Student: The target is an endonuclease, or possibly one domain of it. What is the site like, and how does the minibinder sit there?

Target sequence: MPDFVLIKKDGSKMYLELKGRFTASDRVKMKRIKKCYPTLDIRMVFQMGTNRITKVSKTTYMQWCAKEGILAYDCKGKPAHIPTEWLEELR

Starting binder: QSITENFSKSEKELFKMAESIALSIAERSGAIIVLSSEKFEPYLRRRLAKRGVGKFYTLEEYEASQ

Co-folded model of the target and the binder:
């Protein structure tokens, strides 16, 4: 299960997964979720989305999510938040 | 009596992230917040209740109320 399920007024759901480290195991899980539930509104929130997926890779967490078609937001080490656009969707 | 005293440093950071986001959503959206992280749920629930946040549930509670 993701960290949060956010229930909107119309009953639809947004799922949030929060990550400090985004491991290979996490990435396998996210690929499986997208394959099995392609219409699920699941989004990532990273403490530091410019971290690289491995020590030798140039691919960042944010770049990986973009390639996989997963909506993600980078808090860039600031106090954790979601973007205003996502908050507006939850009204 | 720290609610998170048994968390590792990385877990404390992630919990702080979860708390910050939950408070922001509760204050700024009106969405119902379902706490689905098994690891953080009991501690986050206590923190949100202490802060006066009233629009949160465990997954089990939410399903029972439908």
């Amino acid at each position: 299960m993701p960290d949060f399920v956010l229930i909107k007024k119309d009953g639809s759901k947004m799922y949030l997964e929060l990550k400090g480290r985004f491991t290979a195991s996490d990435r396998v899980k996210m690929k499986r979720i997208k394959k099995c539930y392609p219409t699920l509104d699941i989004r990532m929130v990273f403490q530091m989305g410019t971290n690289r997926i491995t020590k030798v890779s140039k691919t960042t967490y944010m770049q990986w999510c973009a390639k996989e078609g997963i909506l993600a937001y980078d808090c860039k080490g600031k106090p954790a938040h979601i973007p205003t656009e996502w908050l507006e969707e939850l009204r | 009596q720290s609610i998170t005293e048994n968390f590792s440093k990385s877990e404390k950071e992630l919990f702080k992230m979860a708390e910050s986001i939950a408070l922001s959503i509760a204050e700024r959206s009106g969405a119902i917040i379902v706490l689905s992280s098994e690891k953080f749920e009991p501690y986050l629930r206590r923190r949100l209740a202490k802060r006066g946040v009233g629009k949160f549930y465990t997954l089990e509670e939410y399903e029972a109320s439908q």

Tutor: The site is largely hydrophobic, spanning strands, loops and a helix. The binder's first helix lies against target F4, L18, V45, I82 and L90, while its strand pairs with the target's at V5 and I7. All structures and outcomes here come from comparing computed models, not from measurements. Each design changes the baseline, the best binder so far.

Student: Does binding survive R28->Q/S29->F intact?

Tutor: No, it is predicted to weaken. Binder R28 and S29 rest on target L87 and L90, respectively; glutamine only grazes L87, and phenylalanine finds no lasting partner. A backbone hydrogen bond to target I7 also goes.

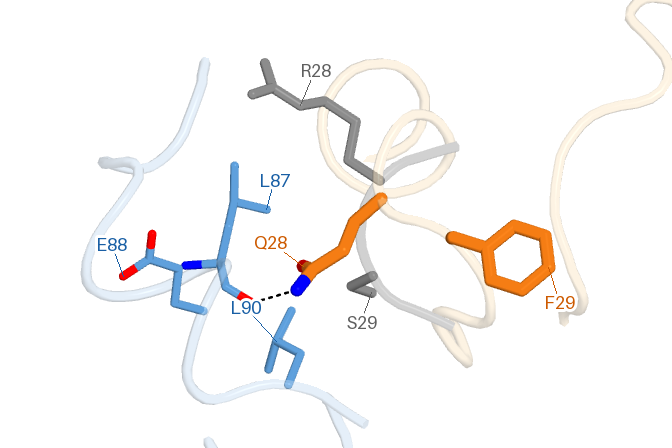
R28->Q/S29->F near target L87, E88 and L90, with old side chains gray, new ones orange and target residues blue. These views use one predicted model apiece and draw its polar contacts as dashes; only those that persist from model to model count as bonds in the text.

Student: Can R28->E/L44->F out-bind the baseline?

Tutor: No, it falls short in the prediction. Glutamate still touches target L87 and adds a backbone hydrogen bond to target R91, but phenylalanine loses leucine's contact with target F4. The ring may fit poorly there.

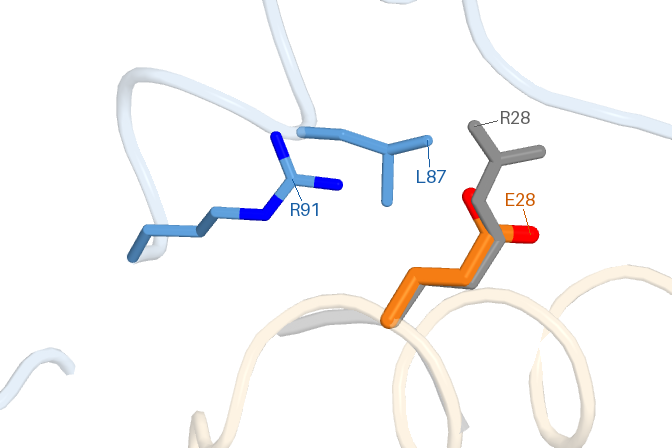
R28->E beside target L87 and R91.

Student: Compared with the baseline, does R28->G/Y62->E improve binding?

Tutor: No, predicted binding declines. Glycine has no side chain to lay against target L87, and glutamate hardly reaches target I7, where tyrosine rested. The binder's strand also loses packing and a backbone hydrogen bond there.

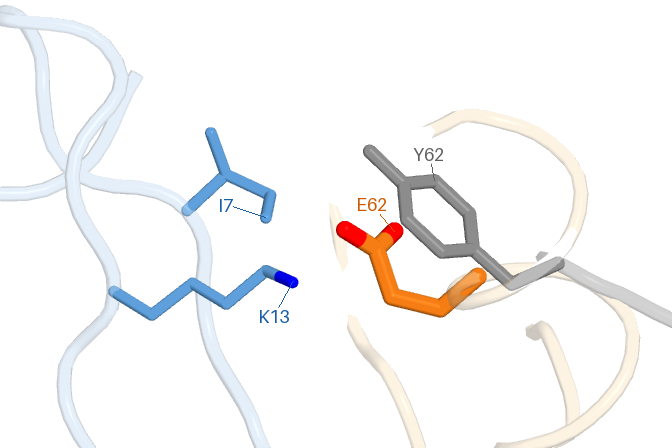
Y62->E near target I7 and K13.

Student: Does binding hold up under I25->L/Y62->I?

Tutor: No, it weakens in the model. Leucine at binder position 25 keeps target L6 but trades I82 and L90 for F4, suggesting that branching matters as well as hydrophobicity. Binder I62 loses tyrosine's contact with target I7.

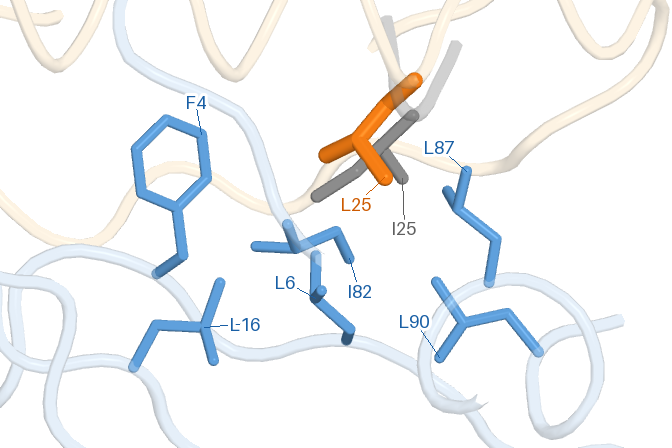
I25->L among target F4, L6, I82 and L90.

Student: Can A31->D/I33->D beat the baseline?

Tutor: No, it is predicted to fall short. Binder position 31 releases target L90, and position 33 moves from target F4 and L6 to I7. The strand gains other contacts, but charges probably suit this greasy patch poorly.

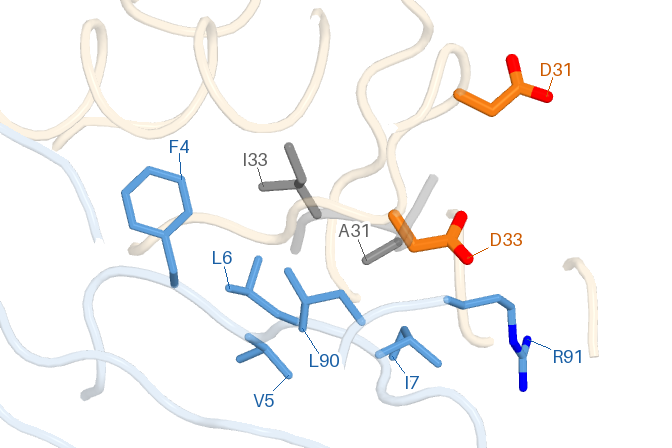
A31->D/I33->D near target F4, L6, I7 and L90.

Student: Does S24->Q/S36->A bind better than the baseline?

Tutor: Yes, predicted binding improves, and this becomes the baseline. Binder S24 only brushed target L87; the longer glutamine lies against target H81 and L87 and hydrogen-bonds to the I82 backbone. Alanine gives up serine's side-chain bonds to the backbone of target P2 and D3, but retains backbone pairing with D3 and contact with M1. Glutamine's reach plausibly explains the gain, though neither change appears alone.

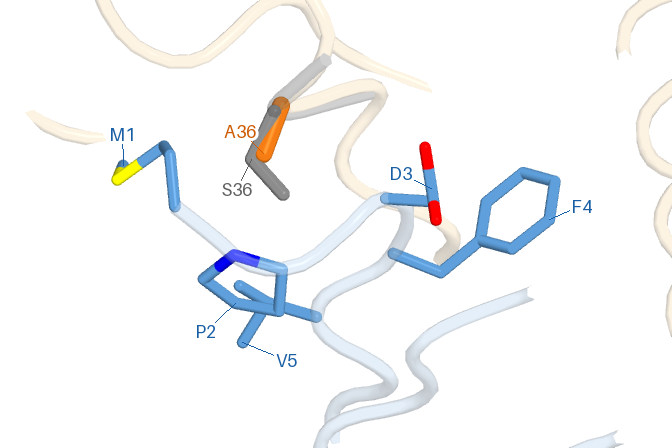
S36->A beside target M1, P2 and D3.

Student: Does binding survive R28->Y/A36->S intact?

Tutor: No, modelled binding weakens. Tyrosine touches target L87 and R91 and hydrogen-bonds to E88, but the backbone bond to R91 disappears. Serine bonds to the backbone of target P2 while losing M1 and the pairing with D3.

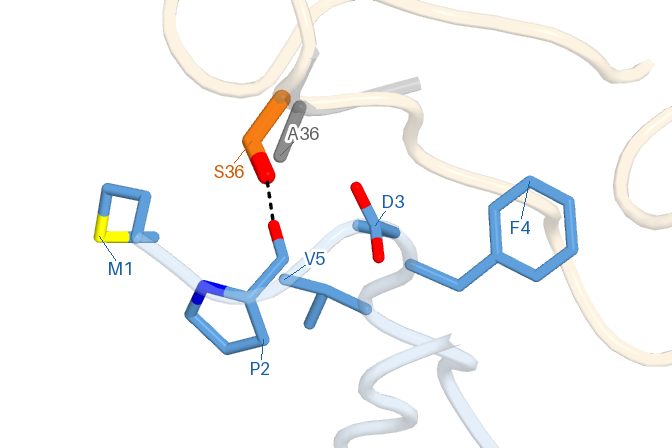
A36->S beside target M1, P2 and D3.

Student: Can E13->Q/A31->L/Y62->V out-bind the baseline?

Tutor: No, the prediction puts it behind. Glutamine hydrogen-bonds to target Q47, which glutamate only skimmed, and leucine keeps alanine's contact with target L90. However, valine loses target I7, and binder I25 separates from target I82.

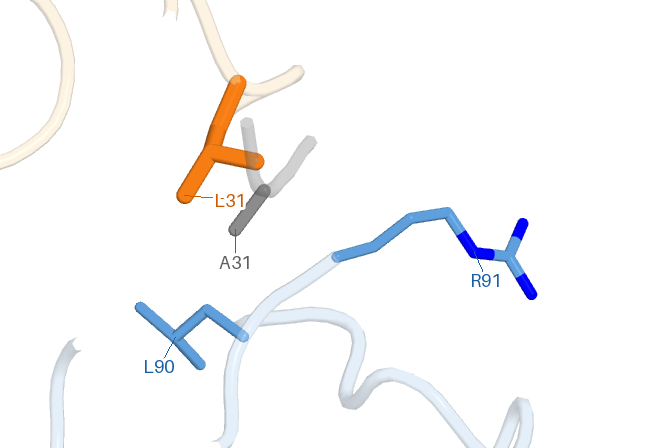
A31->L near target L90 and R91, with the old binder overlaid on the new pose.

Student: Does I25->V/I33->A/A36->R improve on the baseline?

Tutor: No, predicted binding declines sharply. Valine loses target I82, and alanine loses target F4 and L6, so these smaller side chains probably leave gaps. Arginine maintains pairing with target D3 but touches V5 instead of M1.

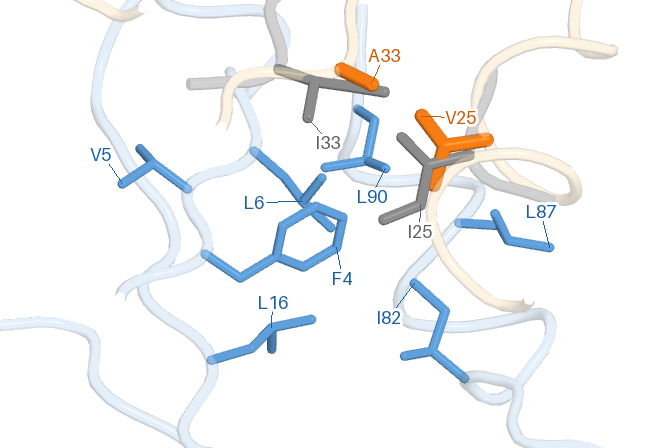
I25->V/I33->A among target F4, L6, I82 and L90.

Student: Does binding withstand L14->R/A31->L/V34->L?

Tutor: No, it is expected to weaken. Arginine exchanges contact with target K19 for a salt bridge to D3, and binder L31 reaches target R91 as well as L90. Binder L34 keeps target V5 but loses I7, whose backbone bond to the binder also goes.

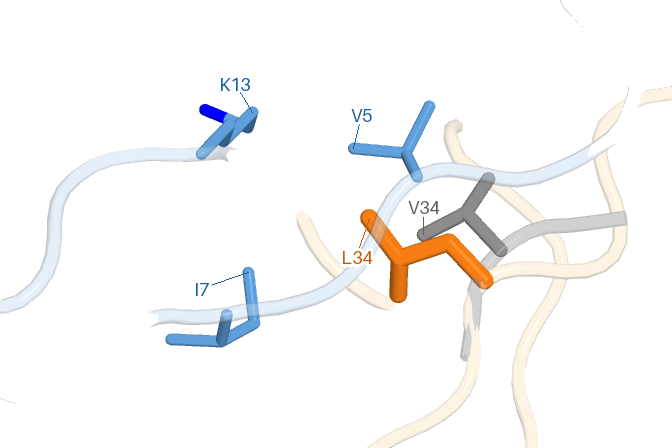
V34->L near target V5, I7 and K13.

Student: Can L14->M/A18->S out-bind the baseline?

Tutor: Yes, in the prediction it can, and both changes carry forward. Methionine keeps leucine's contact with target K19 and also reaches L18, perhaps through its flexibility. Serine only grazes target F4, where alanine sat snugly. Their separate contributions are unknown.

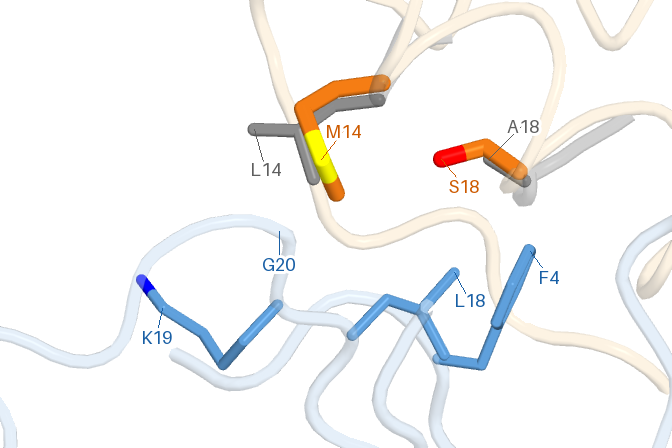
L14->M/A18->S near target F4, L18 and K19.

Student: Against that baseline, does I32->E/S37->N/K50->E improve binding?

Tutor: Yes, computed binding improves, making this the baseline. Binder S37 hardly met target D3, whereas asparagine makes backbone and side-chain hydrogen bonds to it, possibly securing the strand's end. Binder E32 loses packing against target I7 but keeps the backbone pairing. Binder position 50 has no stable target contact before or after. No single change can take the credit.

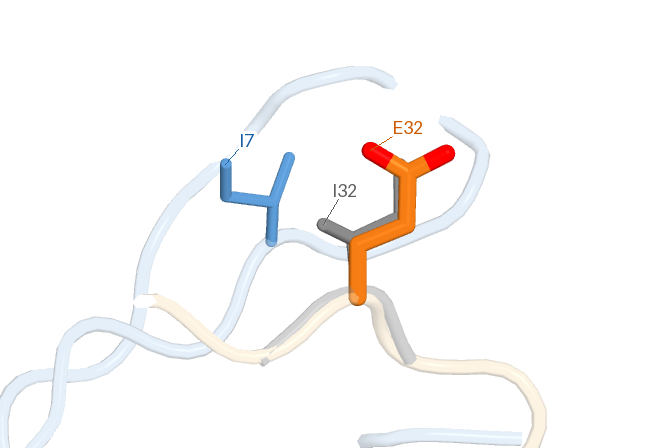
I32->E beside target I7.

Student: Does binding survive E38->P/E63->L intact?

Tutor: Yes, it is predicted to stay about level, so the baseline stands. Neither position engages the target consistently in either form, although contact with target M1 by binder A36 and backbone pairing with target D3 by binder N37 lapse.

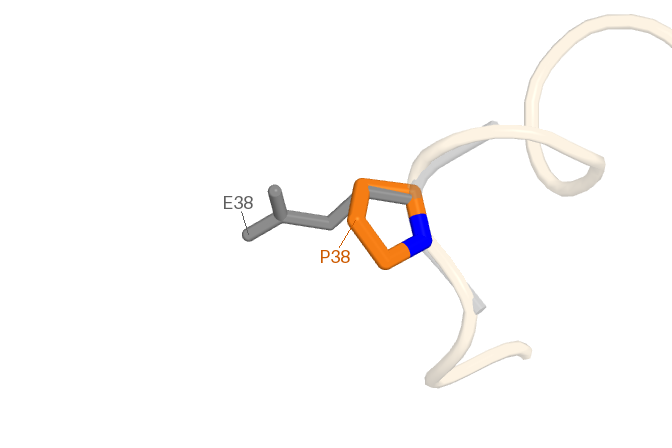
E38->P, with no target residue close enough to draw.

Student: Can E32->L/R45->K beat the baseline?

Tutor: No, it ties in the model and is not kept. Leucine adds packing against target I7 to the existing backbone bond, while binder position 45 stays out of steady contact. The backbone may matter more than the side chain at binder position 32.

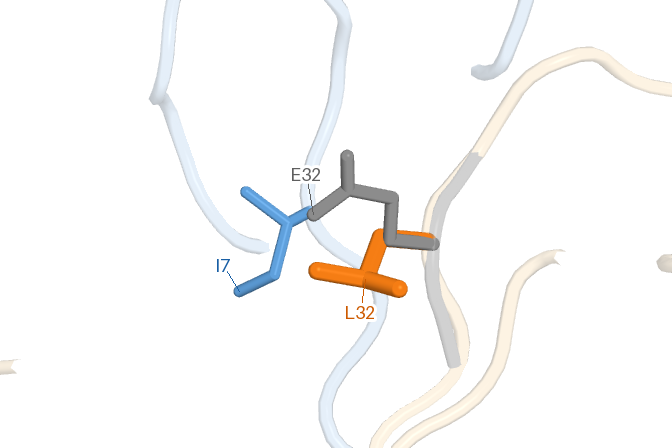
E32->L beside target I7.

Student: Does Q24->R/I25->L/V34->Y bind better than the baseline?

Tutor: No, predicted binding is far worse. Arginine retains target H81 and L87 but loses glutamine's bond to the I82 backbone. Leucine again trades target I82 and L90 for F4, while tyrosine preserves valine's contacts with target V5 and I7. Losing hold of target I82 may be costly.

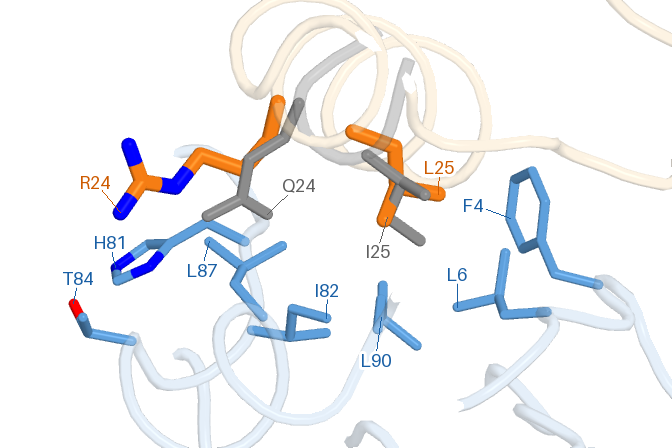
Q24->R/I25->L among target F4, H81, I82, L87 and L90.

Student: Does binding hold up under A36->S/N37->H/L44->F?

Tutor: No, it weakens greatly in the prediction. Serine adds bonds to the backbone of target P2 and D3 but leaves M1. Histidine still hydrogen-bonds to target D3, without asparagine's backbone pairing, and phenylalanine again loses target F4.

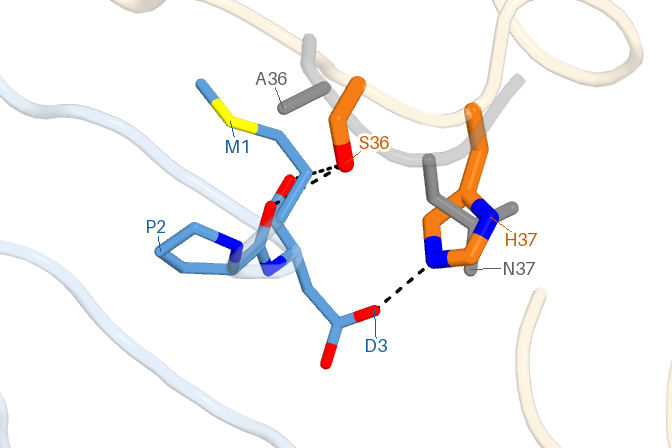
A36->S/N37->H beside target M1, P2 and D3.

Student: Can M17->Q/N37->D/Y62->I out-bind the baseline?

Tutor: No, it is predicted to fall far short. Glutamine bonds to the backbone of target A80 but forfeits methionine's contacts with target L18, V45 and F46. Aspartate replaces hydrogen bonds to target D3 with a nearby like charge, probably repulsive. Isoleucine loses tyrosine's contacts with target I7 and K13.

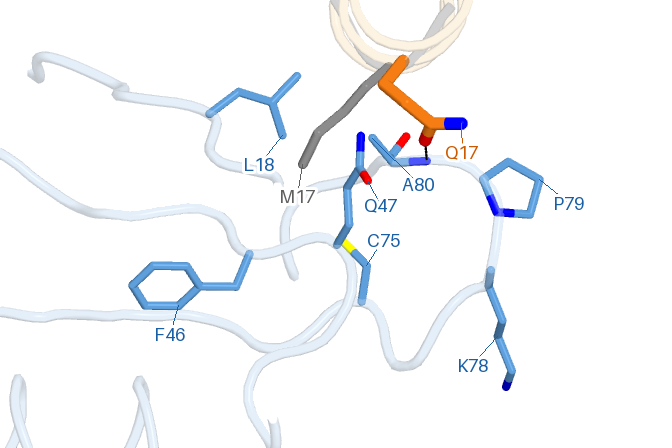
M17->Q among target L18, F46, Q47 and A80.

Student: Which design is best overall?

Tutor: The one carrying L14->M/A18->S/S24->Q/I32->E/S36->A/S37->N/K50->E. Its predicted binding is far better than the starting binder's, and its interface is modelled with confidence.

Final binder: QSITENFSKSEKEMFKMSESIALQIAERSGAEIVLANEKFEPYLRRRLAERGVGKFYTLEEYEASQ

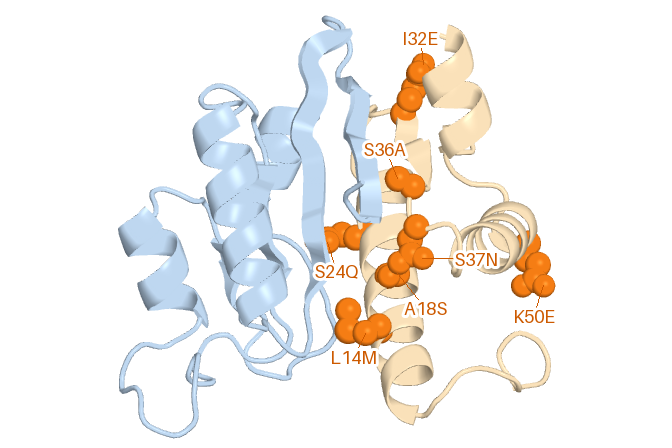
The final complex, with the target pale blue, the binder pale orange and side chains that differ from the start as orange spheres.

Student: What does this target want from a binder?

Tutor: The changes all come in groups, so preferences at single positions are inferences. On the binder's first helix, the predictions favor hydrophobic side chains that fit closely: M14, M17 and I21 around target L18, and I25 against target L6, I82 and L90. Beside them, binder Q24 supplies a neutral hydrogen-bonding group long enough to reach the target backbone, and binder R28 covers target L87.

Along the binder's strand and the following loop, they favor backbone pairing with target D3, V5 and I7, supported by nonpolar binder I33 and V34, small A36 and neutral, polar N37. Binder L44 and Y62 add cover for target F4 and I7, respectively. Binder position 32 appears to accept either a charged or a hydrophobic side chain.

The predictions disfavor designs that shrink or charge binder I33, reshape I25, make M17 polar, enlarge L44 to phenylalanine or remove the ring of Y62, as well as one that puts an acid next to target D3. New polar contacts often fail to rescue designs that lose hydrophobic packing elsewhere.